User: What is the target?

Model: It is an EthD domain-containing protein from Bacillales, and the sequence in question may be one domain of it.

User: These are the starting sequences, with each chain numbered sequentially.

Target: MAKMVIMYEEPKDKEKFDEHYFNVHVPLGRNIPNIIKDSVHRVVGSQNTQLNLYLITILEFENMEKLQKAFASPEAKLAEEDGQNFFQYLEKPPIISIID

Antibody Fv: VH: EVQLQESGPSLVKPSQTLSLTCSVTGDSITSSFWSWIRKFPGNKLEYMGYILSSGSTLYHPSLKSRISITRDTSKNQYYLQLNSVTTEDTATYYCARGSLDYWGQGTSVTVSS VL: DIVLTQSPATLSVTPGDSVSLSCRASQSVEDLLHWYQQKSHESPRLLIKYATELHSGIPSRFSGSGSGTDFTLSINSVETEDFGMYFCQQIYWIYFTFGGGTKLEIK

Predicted starting complex, target first:
Amino acid sequence: MAKMVIMYEEPKDKEKFDEHYFNVHVPLGRNIPNIIKDSVHRVVGSQNTQLNLYLITILEFENMEKLQKAFASPEAKLAEEDGQNFFQYLEKPPIISIID
Amino acid sequence: EVQLQESGPSLVKPSQTLSLTCSVTGDSITSSFWSWIRKFPGNKLEYMGYILSSGSTLYHPSLKSRISITRDTSKNQYYLQLNSVTTEDTATYYCARGSLDYWGQGTSVTVSS
Amino acid sequence: DIVLTQSPATLSVTPGDSVSLSCRASQSVEDLLHWYQQKSHESPRLLIKYATELHSGIPSRFSGSGSGTDFTLSINSVETEDFGMYFCQQIYWIYFTFGGGTKLEIK
């Protein structure tokens, strides 16, 4: 089991971020091969952090090999490049972690 | 207020190219993504595709051999081209912002010889 | 493509009635479903985002519920300006699709 956790802090334009993220970015991400499950969670509270967390996306893969192959794919490249369309709505880039 | 207005011909002959313009005021076309939708006789809606703030596009697979969506950022306009039209392309065409929160008034296009 | 089936196709009611319109998806779309209204001679307008979120400026008599495959748009005490077409749309898959619509008409 391998997961990619993508954390976004509060956007400077929440409405336009949500619009692009849910209508464009999430569907592009679903086109990435080998994803077992994807989920998007709004953050309702945080403790012991300076981060103003807003939204967390979790992508599940069978193992690290499947995760690495997925992120080498042309579909993953398109999803990554889509960042240029919505980073204008963010103060900071997302925080990306890989976990087991 | 964000406003969108479609313009173009109301009559196009079969096998020709349908060309429509969407003029946007109250927002920059580079600060959002922009859609084309059409409504057929009988009230069926079809999402045709979008153009992103980067200029990249996504088209519905049933149209992707015939459709082109482009823009001119200096005019704050984006465009629809639909090649090789048939009578089945007769519809009201709408431009709309993003998650379709703002729509143009629509333009009726008839494909007829 | 994800197919959205709306029912009933036509619903005839008297102003003041409360109604529910159904949208069923051919596969789970989670909560990634929007609702639109189109009155005669008007452009569609967004009513409900993400299955349940009322769009800004939409009267509170409109509400949305459901997730997964089954969604409902409810209108509490229909007003004369509510007659027209209602469409659902999924944004779960990159190729967006609309339902076939429900016509709400005066009895």

Where is the site?

Model: It is mostly helical, covering target residues between Glu15 and Asn31 and between Glu81 and Tyr89, with Arg42 on a strand. All structures and binding outcomes here come from computation, not experiment.

User: How does mutating light-chain tyrosine 92 to phenylalanine affect affinity?

Model: No discernible effect is predicted. Both residues rest against target Arg30 and hydrogen-bond to it through the backbone, so the hydroxyl seems dispensable. The starting design remains the parent sequence, the best so far, on which each variant is built.

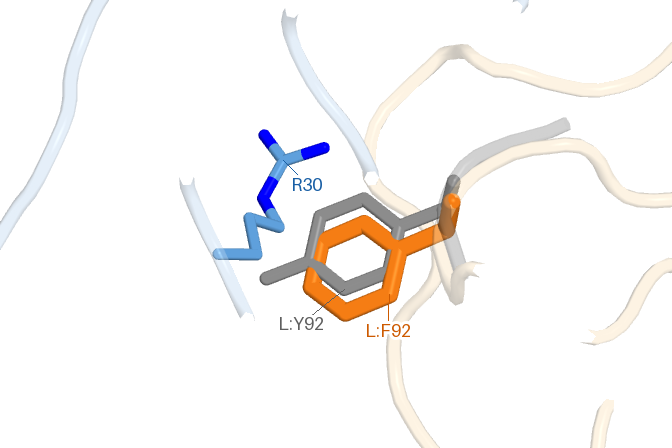
Light-chain tyrosine 92 to phenylalanine beside target Arg30, with the old side chain gray, the new one orange and target residues blue. The close-ups each come from a single predicted structure, whose polar contacts are dashed; the text counts only contacts that most of the models share.

User: Is the light-chain isoleucine 91 to phenylalanine variant a tighter or looser binder?

Model: Neither; its predicted affinity about matches the parent's. The ring lies against target Phe22 and Asn23, as isoleucine does, and the extra bulk finds no new partner. Ile91 stays.

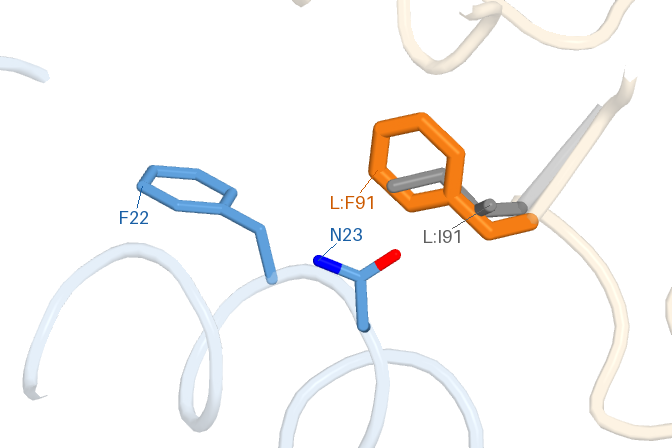
Light-chain isoleucine 91 to phenylalanine, with target Phe22 and Asn23.

User: Would heavy-chain phenylalanine 33 to tyrosine, plus light-chain glutamate 30 to serine, compromise the hold?

Model: Unlikely; the predicted hold stays about the same. Tyr33 keeps target Val24 but loses Glu19 and Asn23. Ser30 gives up a salt bridge to target Arg30, but also removes a negative charge near target Asp38, so those effects may offset each other. Neither mutation is kept.

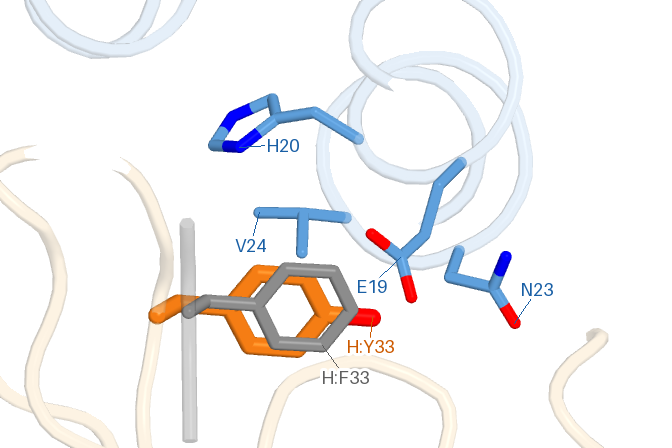
Heavy-chain phenylalanine 33 to tyrosine, with target Glu19, His20, Asn23 and Val24.

User: Describe how the heavy-chain serine 53 to glycine variant binds.

Model: It is predicted to bind more weakly than the parent. Serine hydrogen-bonds to target Asn85 and Gln88, whereas the variant has no reliably modelled placement. Losing the hydroxyl and loosening the loop are both plausible causes. Ser53 stays.

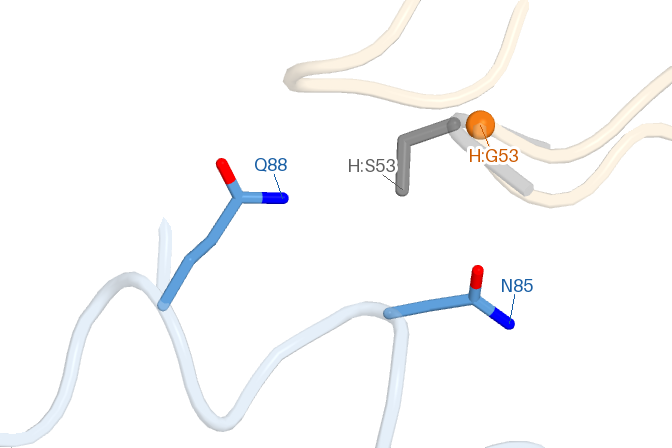
Heavy-chain serine 53 to glycine, with target Asn85 and Gln88.

User: Evaluate heavy-chain serine 54 to asparagine together with light-chain isoleucine 94 to leucine.

Model: Predicted affinity increases. Asn54 keeps serine's hydrogen bonds to target Asn85 and turns simple contact with Gln84 into a hydrogen bond, plausibly because its amide reaches farther. Leu94 sits against target Pro27, as isoleucine does, and light-chain Phe96 joins it there. Heavy-chain Ser53 trades its bonds to Asn85 for packing, and light-chain Glu30 loses its salt bridge. Neither mutation can take sole credit, and both enter the parent sequence.

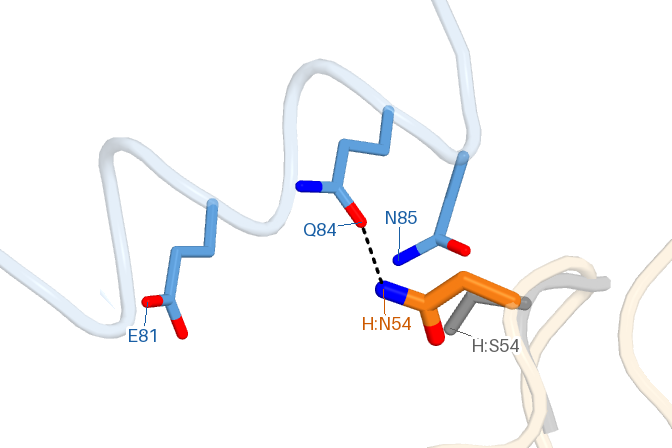
Heavy-chain serine 54 to asparagine, with target Glu81, Gln84 and Asn85.

User: Does heavy-chain tyrosine 50 to methionine give a tighter or looser binder?

Model: Tighter, by prediction. Both side chains touch target Val24, but slim, flexible methionine may let its neighbors settle better. Heavy-chain Ser53 regains its hydrogen bonds to target Asn85 and heavy-chain Leu58 reaches target Leu28, although light-chain Phe96 leaves Pro27. Met50 is carried forward.

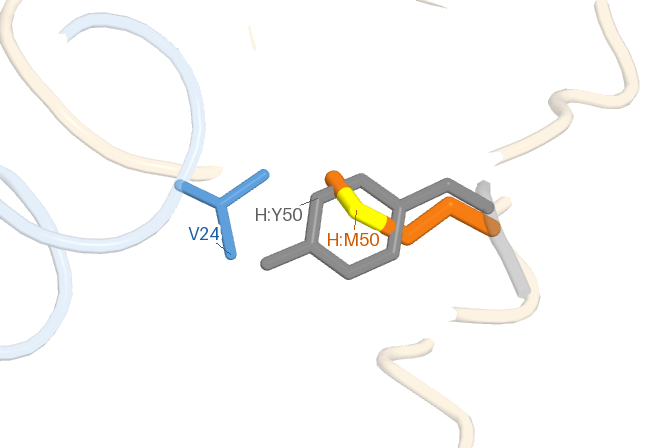
Heavy-chain tyrosine 50 to methionine, with target Val24.

User: Would light-chain tryptophan 93 to serine and phenylalanine 96 to valine together compromise the hold?

Model: Unlikely; the hold is predicted to tighten. Trp93 lies against target Arg30 and Phe96 against Asn23, whereas Ser93 only grazes Pro27 and Val96 has no consistent partner. Light-chain Ile91 gains contact with target Phe22, while heavy-chain Leu58 loses Leu28. These contacts do not readily explain the gain, though shedding two bulky rings may help the loop seat. Both mutations join the parent sequence.

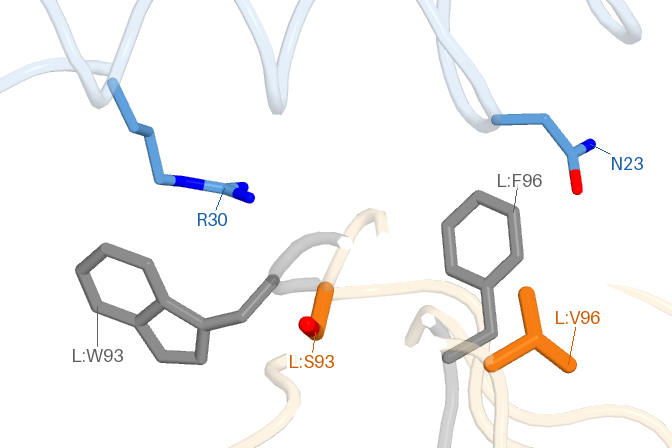
Light-chain tryptophan 93 to serine and phenylalanine 96 to valine, with target Asn23 and Arg30.

User: How does the variant with heavy-chain aspartate 101 to serine and light-chain glutamate 53 to glutamine bind?

Model: Much as the parent does, in the prediction. Asp101 sits near the like charges of target Glu15 and Glu19, while serine hydrogen-bonds to Glu19. Heavy-chain Arg97 gains a salt bridge to Glu19, but light-chain Lys49 loses one to Glu15. Gln53 brushes target Arg42, where glutamate has no stable contact. Neither mutation is kept.

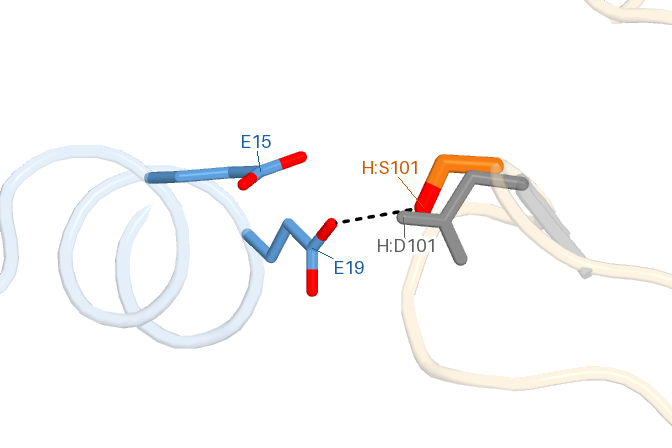
Heavy-chain aspartate 101 to serine, with target Glu15 and Glu19.

User: What does heavy-chain serine 32 to glycine do to affinity?

Model: Predicted affinity decreases. Serine's hydrogen bond to target Lys16 disappears. Gly32 makes a backbone bond to target Tyr89, but heavy-chain Ser31 loses its own, and the bridge from light-chain Lys49 to Glu15 also goes. The serine probably both holds Lys16 and steadies the loop, and it stays.

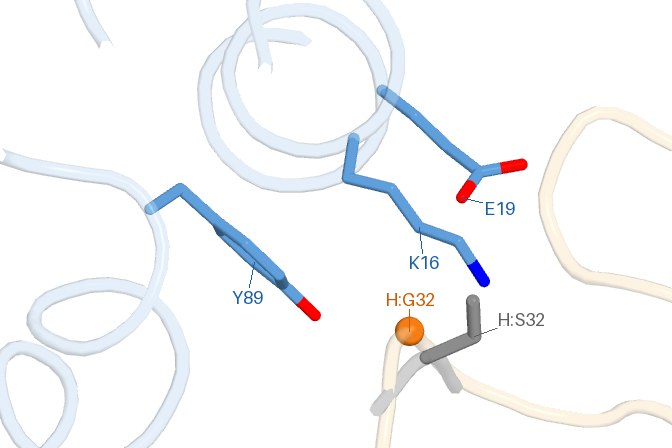
Heavy-chain serine 32 to glycine, with target Lys16, Glu19 and Tyr89.

User: Is binding tighter or looser with heavy-chain glycine 98 to arginine and light-chain tyrosine 92 to tryptophan?

Model: It is predicted to be far looser. In the parent, Gly98 skims target Glu19 and Tyr92 holds Arg30, but the variant cannot be placed with confidence. Arginine may lack room despite its complementary charge, or tryptophan may be too large. The effects cannot be separated, and both are dropped.

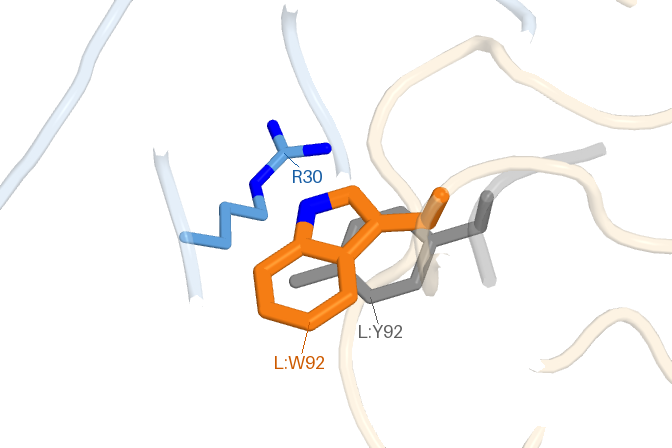
Light-chain tyrosine 92 to tryptophan, with target Arg30.

User: Would heavy-chain serine 32 to glycine, combined with heavy-chain leucine 52 to phenylalanine, compromise the hold?

Model: Yes, severely, according to the prediction. The parent's Ser32 bonds to target Lys16 and its Leu52 nestles against Val24 and Asn85, while the variant yields no dependable pose. Gly32 alone costs less, which suggests the ring adds to the damage, perhaps by crowding. Neither is kept.

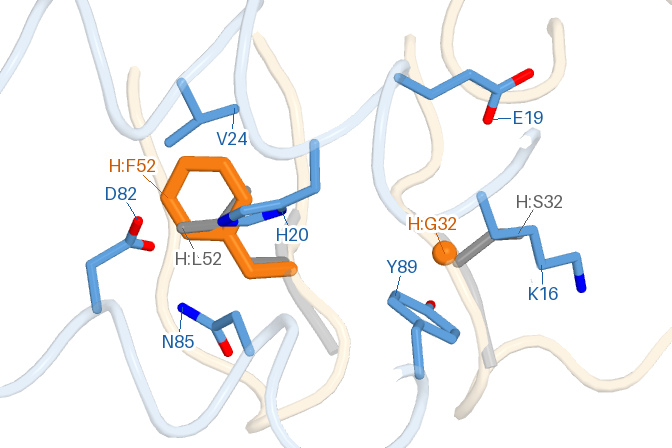
Heavy-chain leucine 52 to phenylalanine and serine 32 to glycine, with target residues including Lys16, Val24, Asn85 and Tyr89.

User: Describe binding for the heavy-chain threonine 57 to alanine variant.

Model: It is expected to bind about as the parent does. Neither residue makes lasting contact with the target. Heavy-chain Met50, whose contact with target Val24 comes and goes, touches it here without evident benefit. Thr57 stays.

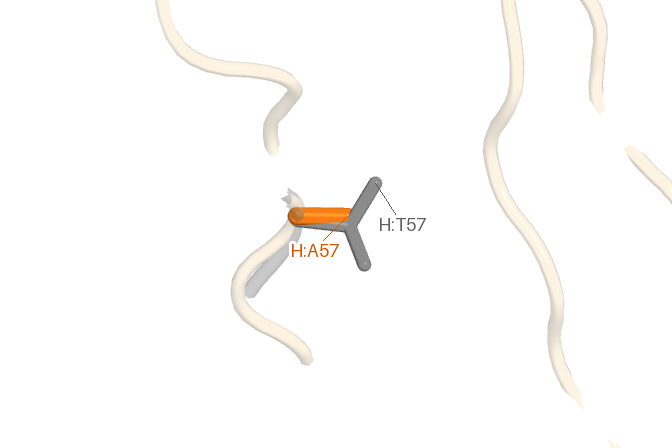
Heavy-chain threonine 57 to alanine, with no target residue near enough to draw.

User: Evaluate heavy-chain serine 32 to asparagine with light-chain isoleucine 91 to leucine.

Model: Computed affinity decreases. Asn32 only grazes target Lys16, Glu19 and Tyr89, without serine's hydrogen bond, and heavy-chain Ser31 loses its backbone bond to Lys16. Leu91 keeps target Asn23 but leaves Phe22, which light-chain Tyr50 also loses. Either mutation could be responsible, though the missing Lys16 bond echoes the Gly32 variant. Both are set aside.

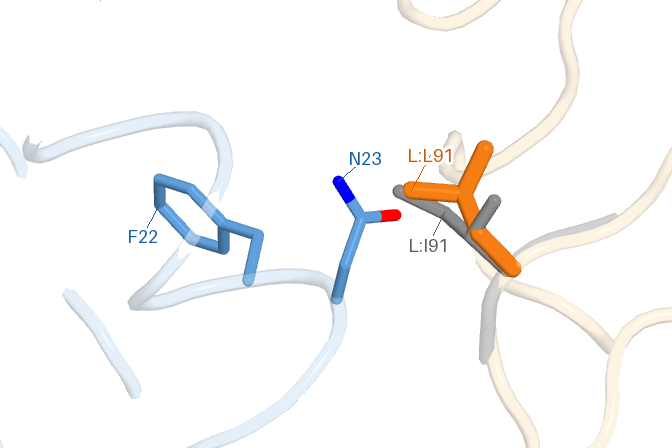
Light-chain isoleucine 91 to leucine, with target Phe22 and Asn23.

User: Is heavy-chain aspartate 101 to serine alone tighter or looser than the parent?

Model: Neither; predicted affinity is about equal. Serine again replaces a like-charge approach with a hydrogen bond to target Glu19. Heavy-chain Arg97 gains its bridge to Glu19 and light-chain Lys49 loses its bridge to Glu15, so this mutation suffices for that exchange, whose effects seem to cancel. Asp101 stays.

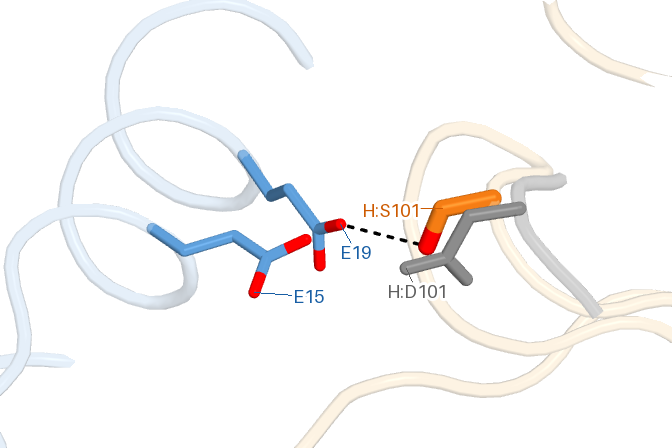
Heavy-chain aspartate 101 to serine, alongside target Glu15 and Glu19.

User: Would heavy-chain leucine 52 to glutamate and serine 53 to arginine together compromise the hold?

Model: Yes, the predicted hold weakens greatly. Glu52 hydrogen-bonds to target Asn85, but gives up leucine's contact with Val24 and brings a negative charge near Asp82. Arg53 extends serine's bonding beyond target Gln88 to Asn85 and Tyr89, yet heavy-chain Thr30 loses its bond to Gln88 and Ser31 loses one to Lys16. The new bonds apparently cannot repay the repulsion and disruption. Both mutations are dropped.

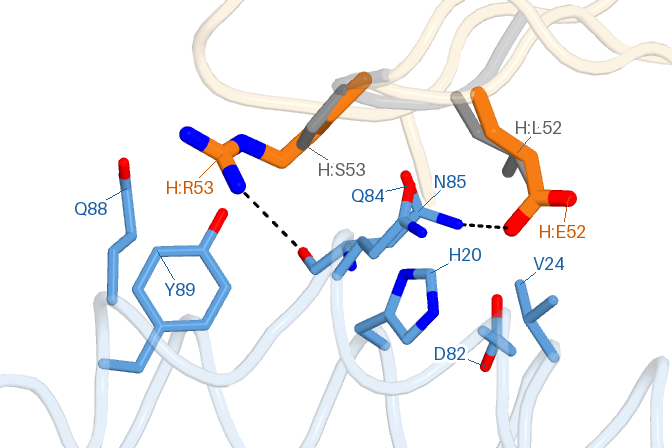
Heavy-chain serine 53 to arginine and leucine 52 to glutamate, with target residues including Val24, Asp82, Asn85, Gln88 and Tyr89.

User: How does the variant with heavy-chain leucine 52 to tryptophan and light-chain tyrosine 50 to arginine bind?

Model: Far more weakly than the parent, by prediction. Trp52 keeps target Val24 and reaches Leu28, but leaves Asn85. Arg50 abandons tyrosine's contact with target Phe22 and puts a positive charge near Arg42. Light-chain Ile91 also loses Phe22, and Lys49 its salt bridge. Repulsion and lost packing may both contribute, and neither mutation is kept.

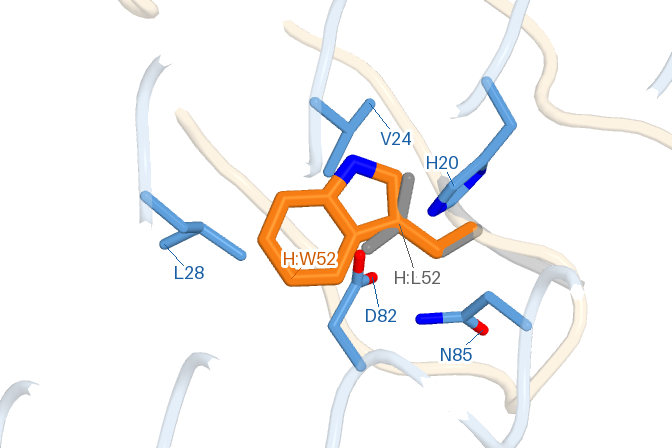
Heavy-chain leucine 52 to tryptophan, with target His20, Val24, Leu28, Asp82 and Asn85.

User: What is the effect of light-chain glutamate 53 to glutamine alone?

Model: None is discernible in predicted affinity. Neither residue engages the target consistently, so the charge here seems to matter little. Heavy-chain Met50 again touches target Val24, and Glu53 stays.

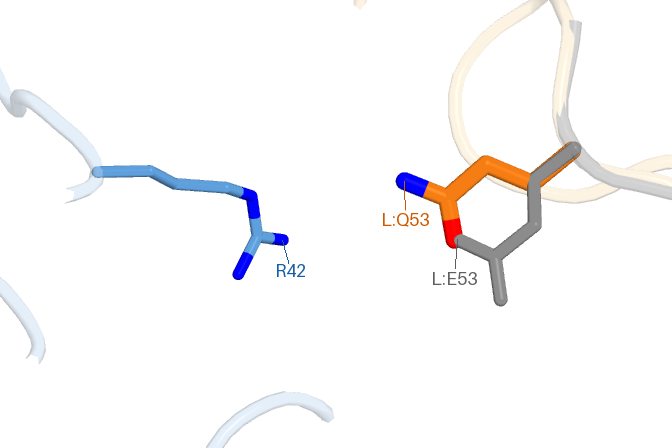
Light-chain glutamate 53 to glutamine, with target Arg42.

User: Which design is best overall?

Model: It is the parent sequence carrying heavy-chain Met50 and Asn54 with light-chain Ser93, Leu94 and Val96. It is predicted to bind far better than the start, with a confidently modelled interface.

Final design: VH: EVQLQESGPSLVKPSQTLSLTCSVTGDSITSSFWSWIRKFPGNKLEYMGMILSNGSTLYHPSLKSRISITRDTSKNQYYLQLNSVTTEDTATYYCARGSLDYWGQGTSVTVSS VL: DIVLTQSPATLSVTPGDSVSLSCRASQSVEDLLHWYQQKSHESPRLLIKYATELHSGIPSRFSGSGSGTDFTLSINSVETEDFGMYFCQQIYSLYVTFGGGTKLEIK

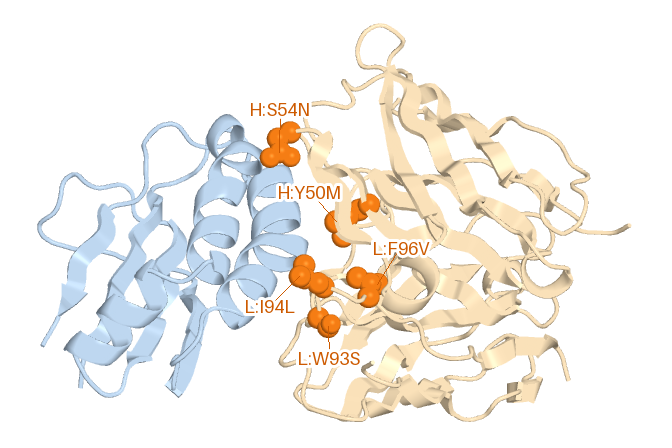
The whole final complex, with the target pale blue, the binder pale orange and side chains that differ from the start as orange spheres.

User: What does this target want from a binder?

Model: The predictions favor small polar heavy-chain residues along its polar edge: Ser31 and Ser32 at target Lys16, supported by a salt bridge from Asp27, then Ser53 at Gln88 and Asn54 at Gln84 and Asn85.

Target Val24 is covered by heavy-chain Phe33 and Leu52. A medium-sized nonpolar side chain looks best at 52, although every alternative comes paired with another mutation. On the light chain, the predictions favor nonpolar cover for target Phe22 from Tyr50 and Ile91, leucine at 94 against Pro27 and Leu28, and tyrosine or phenylalanine at 92 against Arg30. They also prefer methionine to tyrosine at heavy-chain 50, and a smaller pair of residues at light-chain 93 and 96.

They argue against glycine at heavy-chain 32 or 53. With less certainty, they also disfavor large rings at heavy-chain 52, added bulk at heavy-chain 98 and light-chain 92 together, negative charge near target Asp82 and positive charge near target Arg42.